The target is a ribonuclease P protein component from Prevotellaceae: MFPLRVVYLLTDQPDGDLQHVVPVKMMVSVSKRHFKRAVKRNRVKRQVREAYRQNKEIVVSSMADSPNRQLLLGFIWMSDELHDTDTVERSMQVLLKRVADKL

The starting binder is an antibody Fv: VH: DVQLVESGGGLVQPGGSRKLSCAASGFDFEIYIMHWVRQAPEKGLEWVAYIISIADLRYYADTVKGRFTISRDNPKNTLFLQMTSLRSEDTAMYYCARGYFDTLDSPKGMDVWGAGTTVTVSS VL: DIQLTQSPASLAVSLGQRVTISCRASESVSRGGYDYLQWYQQKPGQPPKLLIYAASNLESGVPARFSGSGSGTDFSLNIHPVEEDDIAMYFCQQYRKVPLTFGGGTKLEIK

This is the structural model for those sequences.
């Protein structure tokens, strides 16, 4: 969902030694190809992380029945431009719902 | 173009140590799963380890656990394998490979491999 | 651990014939409607090359004479018609769960 793309991994037993893991973890990638200035890249990363924080229950709730599994999420910025917060949040909601449907 | 270039192989004595490097270019390195896979002479492929920046997760094959450490330097687009307590059975071509996360369309695993670097453990 | 058993270990066929290579998993490699199984080609002195992902999807740039089929625990790689360029080792690999594992390989030769 423009301006974001998502990749994910559902693991069954990370490291084998962990008994209680955080059910969902995420990372944001913003390429220097889109923004040469670190200030813009960091601004986008904060915007995407906040959108995730506000909507993470979409996937966290889907993980409640799977205490031995962990969901890893990668969000990739696809635009050469900045976007407003409402646009980024709507993209996040769509992507998280689609990931949850794959779980 | 996506490219992976391994280096650091060579001859080493049993019990010795060696650090392999893999230089990556042409993709958003930090978000990808990175793997080491080895192949003993005239043998099959054996997965060695992977590393995921998300959650700082590392996983190792039982055959190398406790002796090998996988690591990465995301700002420098470089993957490493620190090998210690080397044994003759560790003699192999070592490949780095880019691993995919699942996508919303279709899952895909390791798709891009380097040309490899050879480690020979011999007296 | 998921063990992958390939058969045959080697075979020789005439140009133009059909080859079928089997890969059997010790437990299902399916999740969410997908099969987490790949096929690789490895020519002498080269790294593995991805041919098929998710059991049946042809990787970009791979000739249409390669195809993959199967689900769950039983998978096949099919090559038809076999060409001289197909002399190689072939490996299946599962990526459903760690540790990632490969089949033992199948050597294809031309008579």
């Amino acid at each position: 969902m423009f301006p974001l793309r998502v990749v994910y991994l559902l693991t069954d037993q990370p490291d084998g030694d962990l008994q209680h893991v955080v059910p969902v973890k995420m990372m944001v990638s913003v390429s220097k190809r889109h923004f040469k200035r670190a200030v813009k890249r960091n601004r986008v990363k904060r915007q995407v992380r906040e959108a995730y924080r506000q909507n993470k229950e979409i996937v966290v709730s889907s993980m409640a029945d799977s205490p031995n599994r962990q969901l890893l999420l990668g969000f990739i910025w696809m635009s050469d431009e900045l976007h407003d917060t409402d646009t980024v949040e709507r993209s996040m909601q769509v992507l998280l719902k689609r990931v949850a449907d794959k779980l | 173009d996506v490219q992976l270039v391994e280096s650091g192989g060579g001859l080493v004595q049993p019990g010795g140590s060696r650090k392999l490097s893999c230089a990556a270019s042409g993709f958003d390195f930090e978000i990808y799963i990175m793997h080491w896979v080895r192949q003993a002479p005239e043998k099959g492929l054996e997965w060695v380890a992977y590393i995921i920046s998300i959650a700082d997760l590392r996983y190792y094959a039982d055959t190398v656990k406790g002796r090998f450490t996988i690591s990465r330097d995301n700002p420098k687009n470089t993957l490493f394998l620190q090998m210690t307590s080397l044994r003759s059975e560790d003699t192999a071509m070592y490949y780095c490979a880019r691993g995919y996360f699942d996508t919303l369309d279709s899952p895909k695993g390791m798709d891009v491999w380097g040309a490899g670097t050879t480690v020979t453990v011999s007296s | 651990d998921i063990q992958l058993t390939q058969s045959p270990a080697s075979l020789a066929v005439s140009l133009g014939q059909r080859v079928t290579i089997s890969c059997r998993a010790s437990e299902s490699v399916s999740r969410g409607g997908y099969d987490y199984l790949q096929w690789y080609q490895q020519k002498p002195g080269q790294p593995p090359k991805l041919l098929i992902y998710a059991a049946s999807n042809l990787e970009s740039g791979v000739p249409a004479r390669f195809s993959g089929s199967g689900s769950g625990t039983d998978f096949s790689l099919n090559i038809h018609p076999v060409e001289e360029d197909d002399i190689a080792m072939y490996f299946c690999q599962q990526y459903r769960k760690v540790p990632l594992t490969f089949g033992g390989g199948t050597k294809l030769e031309i008579k």

Numbering is sequential along each chain. Binder residues carry HC (heavy chain) or LC (light chain), and unprefixed residues belong to the target. All structures and binding effects here are computed predictions, not experimental findings.

The site spans target strands containing Val6 to Leu10, Lys25 to Ser29 and Leu72 to Ile76, nearby loops, and a helix bearing Arg98, Val99 and Lys102. At the start, CDR-H1 and CDR-H2 meet around Met27, while CDR-H3 runs along Val6 to Leu9 and reaches the helix. The LC makes polar contacts with Leu10, Asp12 and Lys102. The starting design is the first lead.

## Round 1: HC 28 and LC 34

HC Asp28 grazes Ser29, Ser31 and Ile76, and LC Tyr34 hydrogen-bonds to Lys102. How would HC D28S with LC Y34L change engagement with the target?

Result: Predicted engagement is about the same, so the lead stays. HC Ser28 rests on Ile76, LC Leu34 has no steady contact, and the backbone bond to Tyr8 shifts from HC Asp102 to HC Phe101. The tyrosine's bond may be dispensable, or offset by new packing on Leu9.

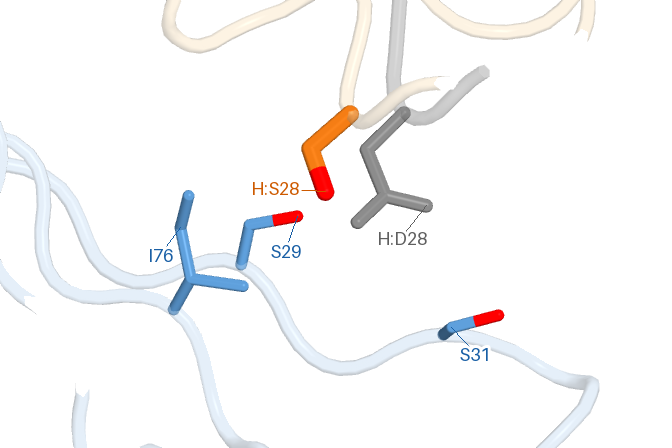
HC D28S beside Ser29, Ser31 and Ile76, with the old side chain gray, the new one orange and target residues blue. Dashes in these pictures mark polar contacts in a single prediction; only those that persist from model to model count as bonds in the text.

## Round 2: HC 101 and LC 98

HC Phe101 packs against Val7, Tyr8 and Leu9, while LC Val98 has no steady contact. Does HC F101L with LC V98T give better affinity than the current lead has?

Result: Yes, predicted affinity is better, and both changes are carried forward. HC Leu101 keeps the same neighbors, LC Thr98 stays off the target, and HC Asp28 gains a hydrogen bond to Ser31. Leucine may fit this hydrophobic strand more easily than a rigid ring, though neither change is tested alone.

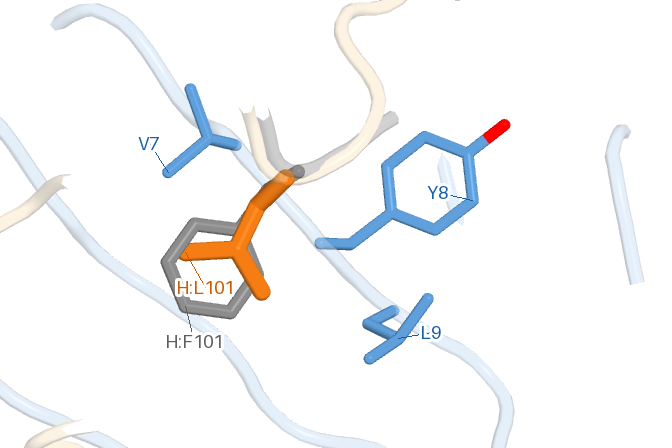
HC F101L against Val7, Tyr8 and Leu9.

## Round 3: HC 28 and LC 95

HC Asp28 now bonds to Ser31 and forms a salt bridge with Arg33. LC Tyr95 makes no lasting contact. Is HC D28E with LC Y95R deleterious to binding?

Result: No, the pair is predicted to be neutral, and the lead stands. HC Glu28 keeps the Ser31 bond and packs there but lacks the salt bridge, while LC Arg95 only brushes Leu9. The salt bridge may therefore contribute little.

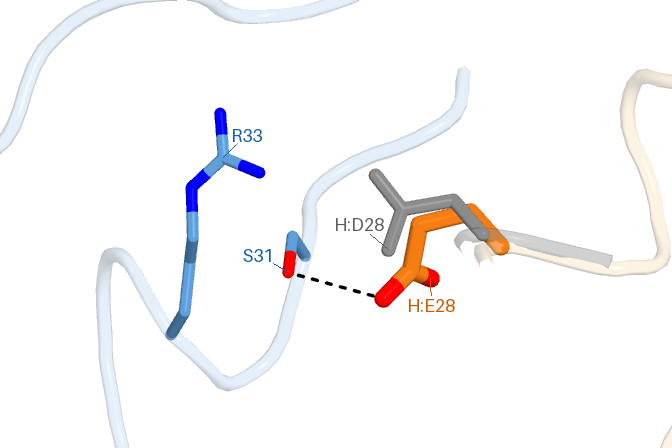
HC D28E near Ser31 and Arg33.

## Round 4: HC 28 and 56

HC Asp28 still holds Ser31 and Arg33, and HC Asp56 has no steady partner. How would HC D28E with D56N affect engagement?

Result: Modelled engagement is essentially unchanged, and neither change is kept. HC Glu28 behaves as before, and HC Asn56 just reaches Asp15. Similar outcomes with different partners suggest that either acid serves at HC 28.

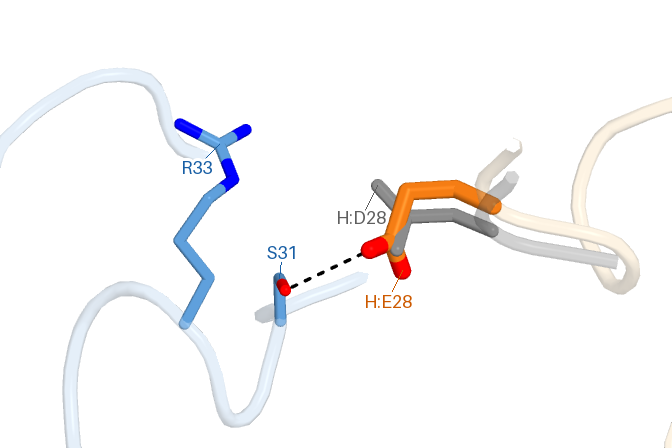
HC D28E with Ser31 and Arg33.

## Round 5: HC 53 and 101

HC Ser53 sits against Met27, and HC Leu101 covers Val7 to Leu9. Does HC S53Y with L101I improve affinity over the current lead?

Result: No, predicted affinity is far poorer, and the lead stays. No reliable pose emerges, so the contacts offer no explanation. Tyrosine may crowd Met27, or isoleucine's branch near the backbone may suit the strand badly.

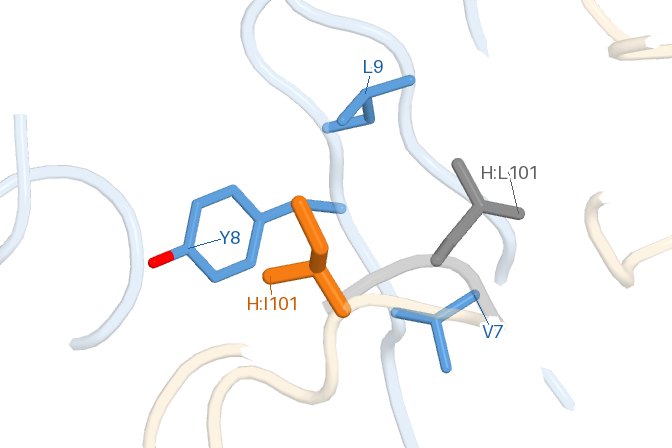
HC L101I beside Val7, Tyr8 and Leu9.

## Round 6: HC 55 and 57

HC Ala55 touches Lys25, and HC Leu57 packs against Leu72. Is HC A55Y with L57F deleterious to binding?

Result: Yes, the pair is predicted to be severely deleterious and is dropped. HC Tyr55 contacts Met26, Met27 and Leu72 and bonds to the Leu73 backbone, but HC Phe57 only skims Asp15. HC Ile52 loses Leu72, and CDR-H1 loses contacts with Met27 and Ser31. The rings probably displace the surrounding loops, costing more than the new contacts return.

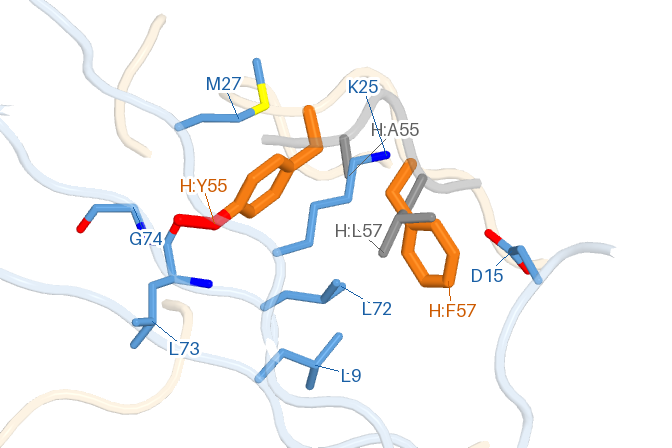
HC A55Y and L57F near Asp15, Lys25, Met27, Leu72 and Leu73, with the old binder laid onto the new pose.

## Round 7: HC 50 and 53

HC Tyr50 lightly touches Leu9, and HC Ser53 rests on Met27. What would HC Y50H with S53G do to engagement?

Result: Predicted engagement weakens, so the lead is retained. HC His50 has no steady contact, HC Gly53 scarcely meets Met27, and CDR-H1 loses contacts with Ser31 and Ile76. Glycine may underfill the space or loosen the loop, although the histidine could also be responsible.

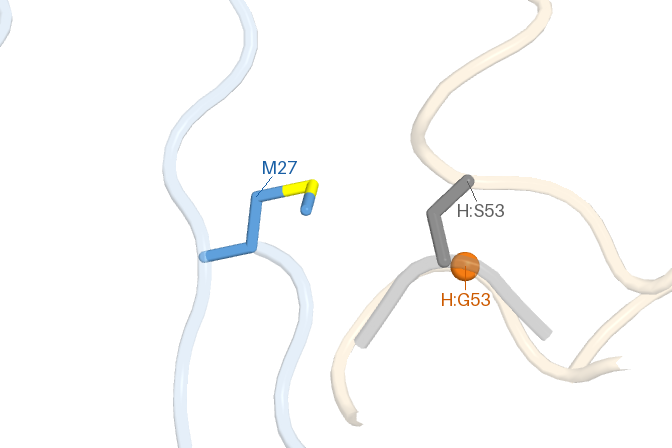
HC S53G next to Met27.

## Round 8: HC 53 and 55

HC Ser53 and HC Ala55 lie against Met27 and Lys25, respectively. Does HC S53R with A55P give better affinity than the current lead has?

Result: No, expected affinity is much poorer, and both are discarded. The complex cannot be placed confidently. Arginine brings bulk and charge to a nonpolar contact, and proline restricts the backbone, so either might disrupt CDR-H2.

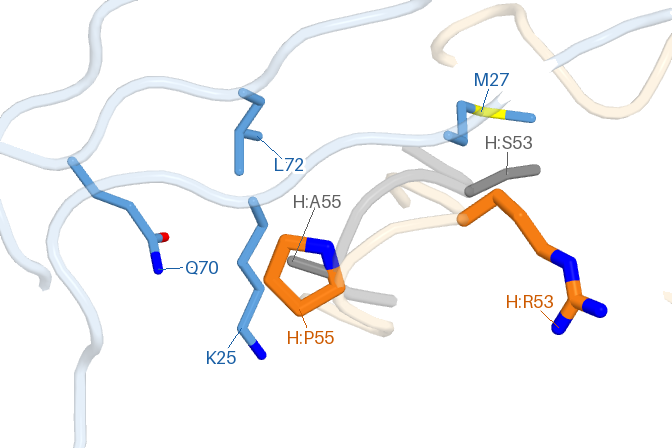
HC A55P and S53R near Lys25, Met27, Gln70 and Leu72.

## Round 9: HC 30 and 101

HC Glu30 packs on Met27 and Ser29 and hydrogen-bonds to the latter. HC Leu101 lies along Val7 to Leu9. Is HC E30W with L101W harmful to binding?

Result: Yes, the predicted harm is large, and the lead stands. HC Trp30 keeps the packing without the bond. HC Trp101 leaves Leu9 and extends to Met27, Leu72 and Leu73, while HC Ser53 loses Met27. The larger ring may intrude where CDR-H2 sits, and the lost bond may add to the cost.

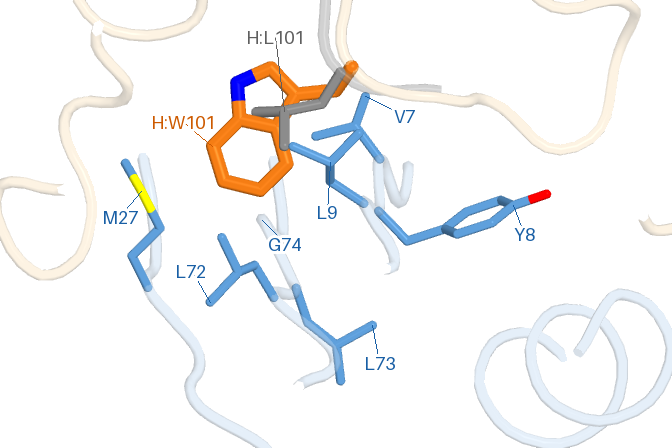
HC L101W among Val7, Tyr8, Leu9, Met27, Leu72 and Leu73.

## Round 10: HC 28 and 33

HC Asp28 pairs with Ser31 and Arg33, while HC Ile33 has no stable contact. How would HC D28R with I33F alter engagement?

Result: Predicted engagement weakens sharply, with no dependable pose, and the pair is dropped. Serine and glutamate appear tolerated at HC 28, but arginine could be repelled by Arg33. The phenylalanine might instead crowd the binder's own loops.

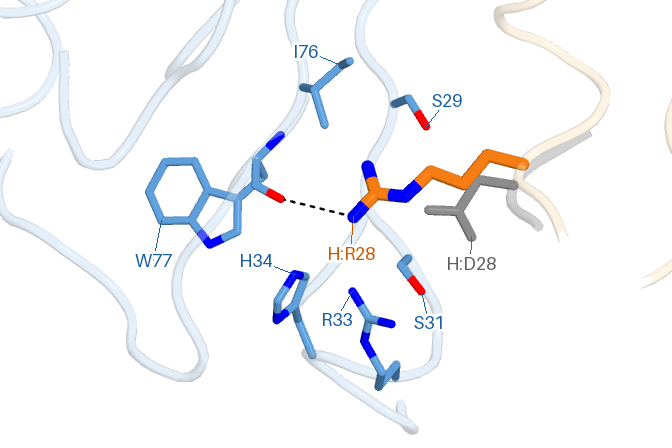
HC D28R near Ser29, Ser31, Arg33 and Ile76.

## Round 11: HC 52 and 59

HC Ile52 packs against Leu72, and HC Tyr59 hydrogen-bonds to Thr11. Does HC I52Q with Y59F raise affinity above the current lead's?

Result: No, computed affinity is far poorer, so nothing is kept. HC Gln52 still meets Leu72, but HC Phe59 loses steady contact, and HC Leu57 leaves Leu72. An amide probably suits this greasy patch poorly, and phenylalanine lacks tyrosine's hydrogen-bonding hydroxyl.

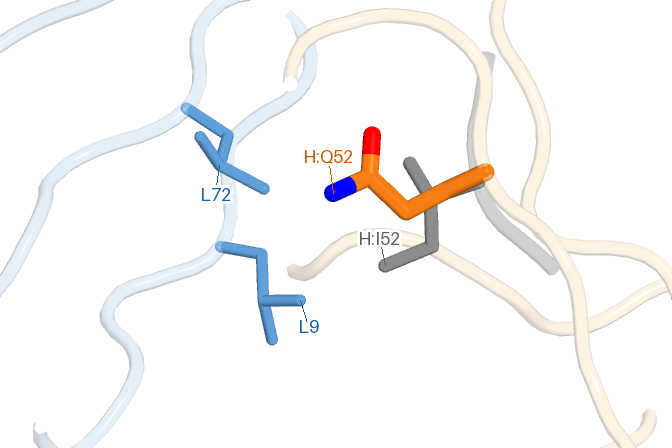
HC I52Q beside Leu9 and Leu72.

## Round 12: HC 53 and 102

HC Ser53 contacts Met27. HC Asp102 packs on Tyr8 and shares a backbone hydrogen bond with it. Is HC S53W with D102L deleterious to binding?

Result: Yes, strongly so in the prediction, and the lead stays. HC Trp53 spreads over Met27, Leu72 and Leu73 as HC Ile54 loses Leu73. HC Leu102 touches Tyr8 and Leu9 without the backbone bond. Added hydrophobic contact apparently cannot make up for the disturbed fit.

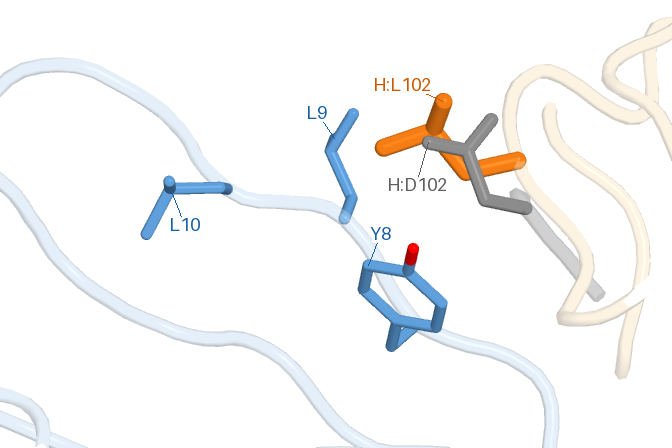
HC D102L along Tyr8, Leu9 and Leu10.

## Round 13: HC 52 and 107

HC Ile52 rests on Leu72, and HC Pro107 has no steady contact. How would HC I52V with P107V change engagement?

Result: Predicted engagement strengthens greatly, and this pair joins the current lead. HC Val52 only grazes Leu9 and Leu72, HC Val107 stays off the target, and HC Leu104 regains a backbone bond to Lys102. These contacts hardly explain so large a gain. The smaller, still nonpolar HC Val52 may ease crowding, or removing proline may let CDR-H3 settle.

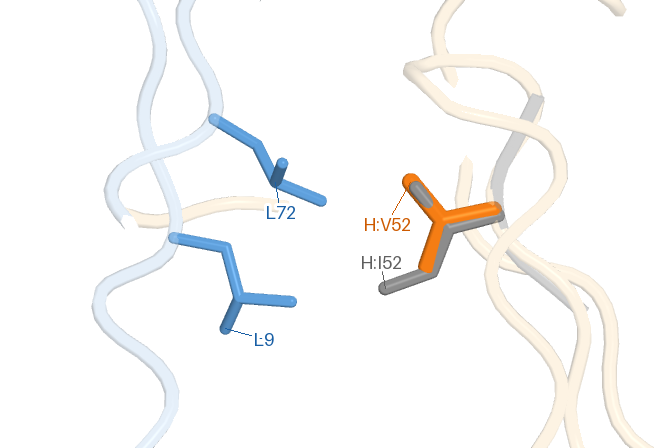
HC I52V near Leu9 and Leu72.

## Round 14: LC 96 and 100

Neither LC Arg96 nor LC Leu100 steadily touches the target in the current lead. Does LC R96K with L100V give better affinity?

Result: No, predicted affinity is poorer, and both are set aside. LC Lys96 brushes Leu10, and LC Val100 makes no steady contact. The HC loses contacts with Met27, Ser29 and Lys102, suggesting that these LC positions help support its loops.

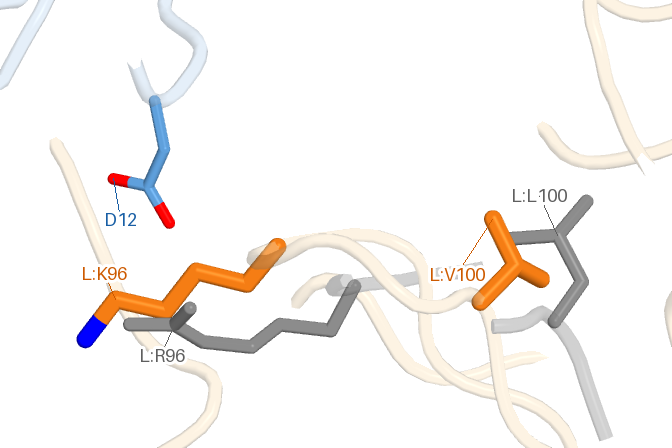
LC R96K and L100V, shown with Asp12.

## Round 15: HC 54 and 103

HC Ile54 nestles among Lys25, Met26, Met27, Leu72 and Leu73, while HC Thr103 skims Arg5 to Tyr8. Is HC I54R with T103V deleterious to binding?

Result: Yes, the predicted loss is large, with no trustworthy pose, and the lead stands. A positive charge in a hydrophobic patch beside Lys25 is the likelier cause, though the valine cannot be excluded.

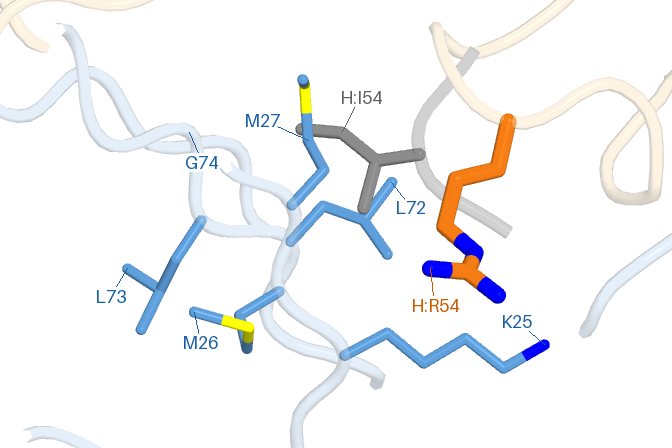
HC I54R among Lys25, Met26, Met27, Leu72 and Leu73.

## Round 16: HC 53 and 59

HC Ser53 packs on Met27, and HC Tyr59 now lies against Gln13. How would HC S53Y with Y59F affect engagement?

Result: Modelled engagement is much weaker, and the pair is not kept. HC Tyr53 barely reaches Met27, HC Phe59 only grazes Thr11, and contacts with Lys25, Ser29 and Lys102 disappear. Poor fit at HC 53 or the missing hydroxyl at HC 59 could be responsible. Each change has also lost with another partner, but neither is isolated.

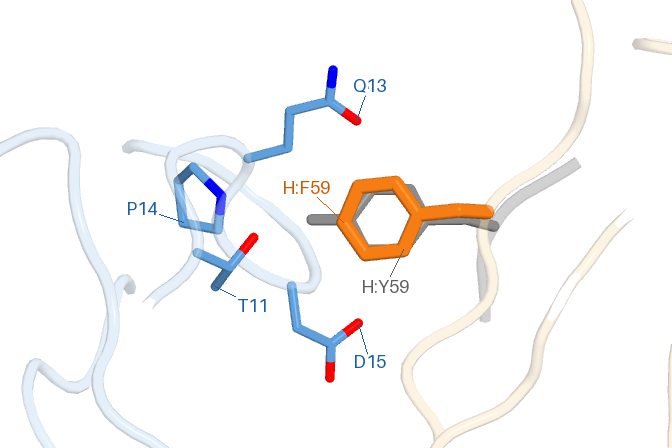
HC Y59F near Thr11, Gln13, Pro14 and Asp15.

## What this target wants

The best design comes from round 13 and carries HC I52V, F101L and P107V with LC V98T: VH: DVQLVESGGGLVQPGGSRKLSCAASGFDFEIYIMHWVRQAPEKGLEWVAYIVSIADLRYYADTVKGRFTISRDNPKNTLFLQMTSLRSEDTAMYYCARGYLDTLDSVKGMDVWGAGTTVTVSS VL: DIQLTQSPASLAVSLGQRVTISCRASESVSRGGYDYLQWYQQKPGQPPKLLIYAASNLESGVPARFSGSGSGTDFSLNIHPVEEDDIAMYFCQQYRKTPLTFGGGTKLEIK

It is predicted to bind far better than the start, with a confidently modelled interface.

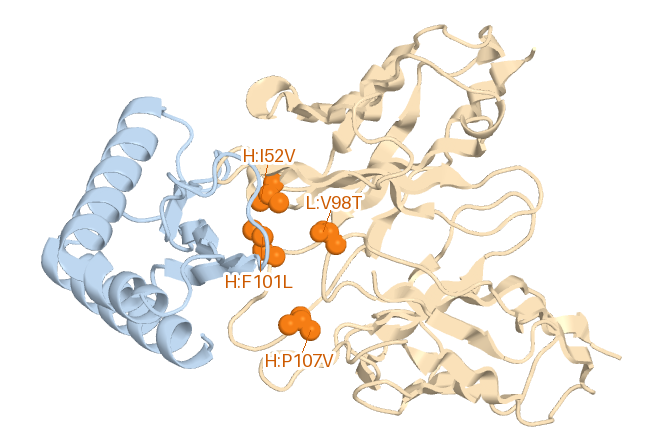
The final complex, with the target pale blue, the binder pale orange and side chains that differ from the start as orange spheres.

Because every change comes paired, preferences at single positions are inferences. The predictions favor moderate-sized aliphatic side chains on the hydrophobic surfaces: HC Ile54 on the Met27 and Leu72 patch, HC Leu57 on Leu72, HC Ile31 on Ile76, HC Leu101 along Val7 to Leu9, and HC Leu104 against Val6, Arg98 and Val99. Around HC Ile54 they favor compact residues, namely HC Val52, Ser53 and Ala55. Every replacement of HC Ser53, larger or smaller, belongs to a design with weaker predicted binding.

At the edges, the predictions favor an acid at HC 28 facing Ser31 and Arg33, though serine seems tolerated, along with HC Glu30 bonding to Ser29 and tyrosine at HC 59. They also favor preserving the backbone bonds from HC Asp102 to Tyr8 and from HC Leu104 to Lys102, and keeping HC Val107 and LC Arg96, Thr98 and Leu100, which may matter indirectly.

They disfavor added aromatic bulk in CDR-H2 or at HC 30 and 101, and arginine at HC 28, 53 or 54. On this surface, a side chain that touches more of the target often appears to cost its neighbors their fit.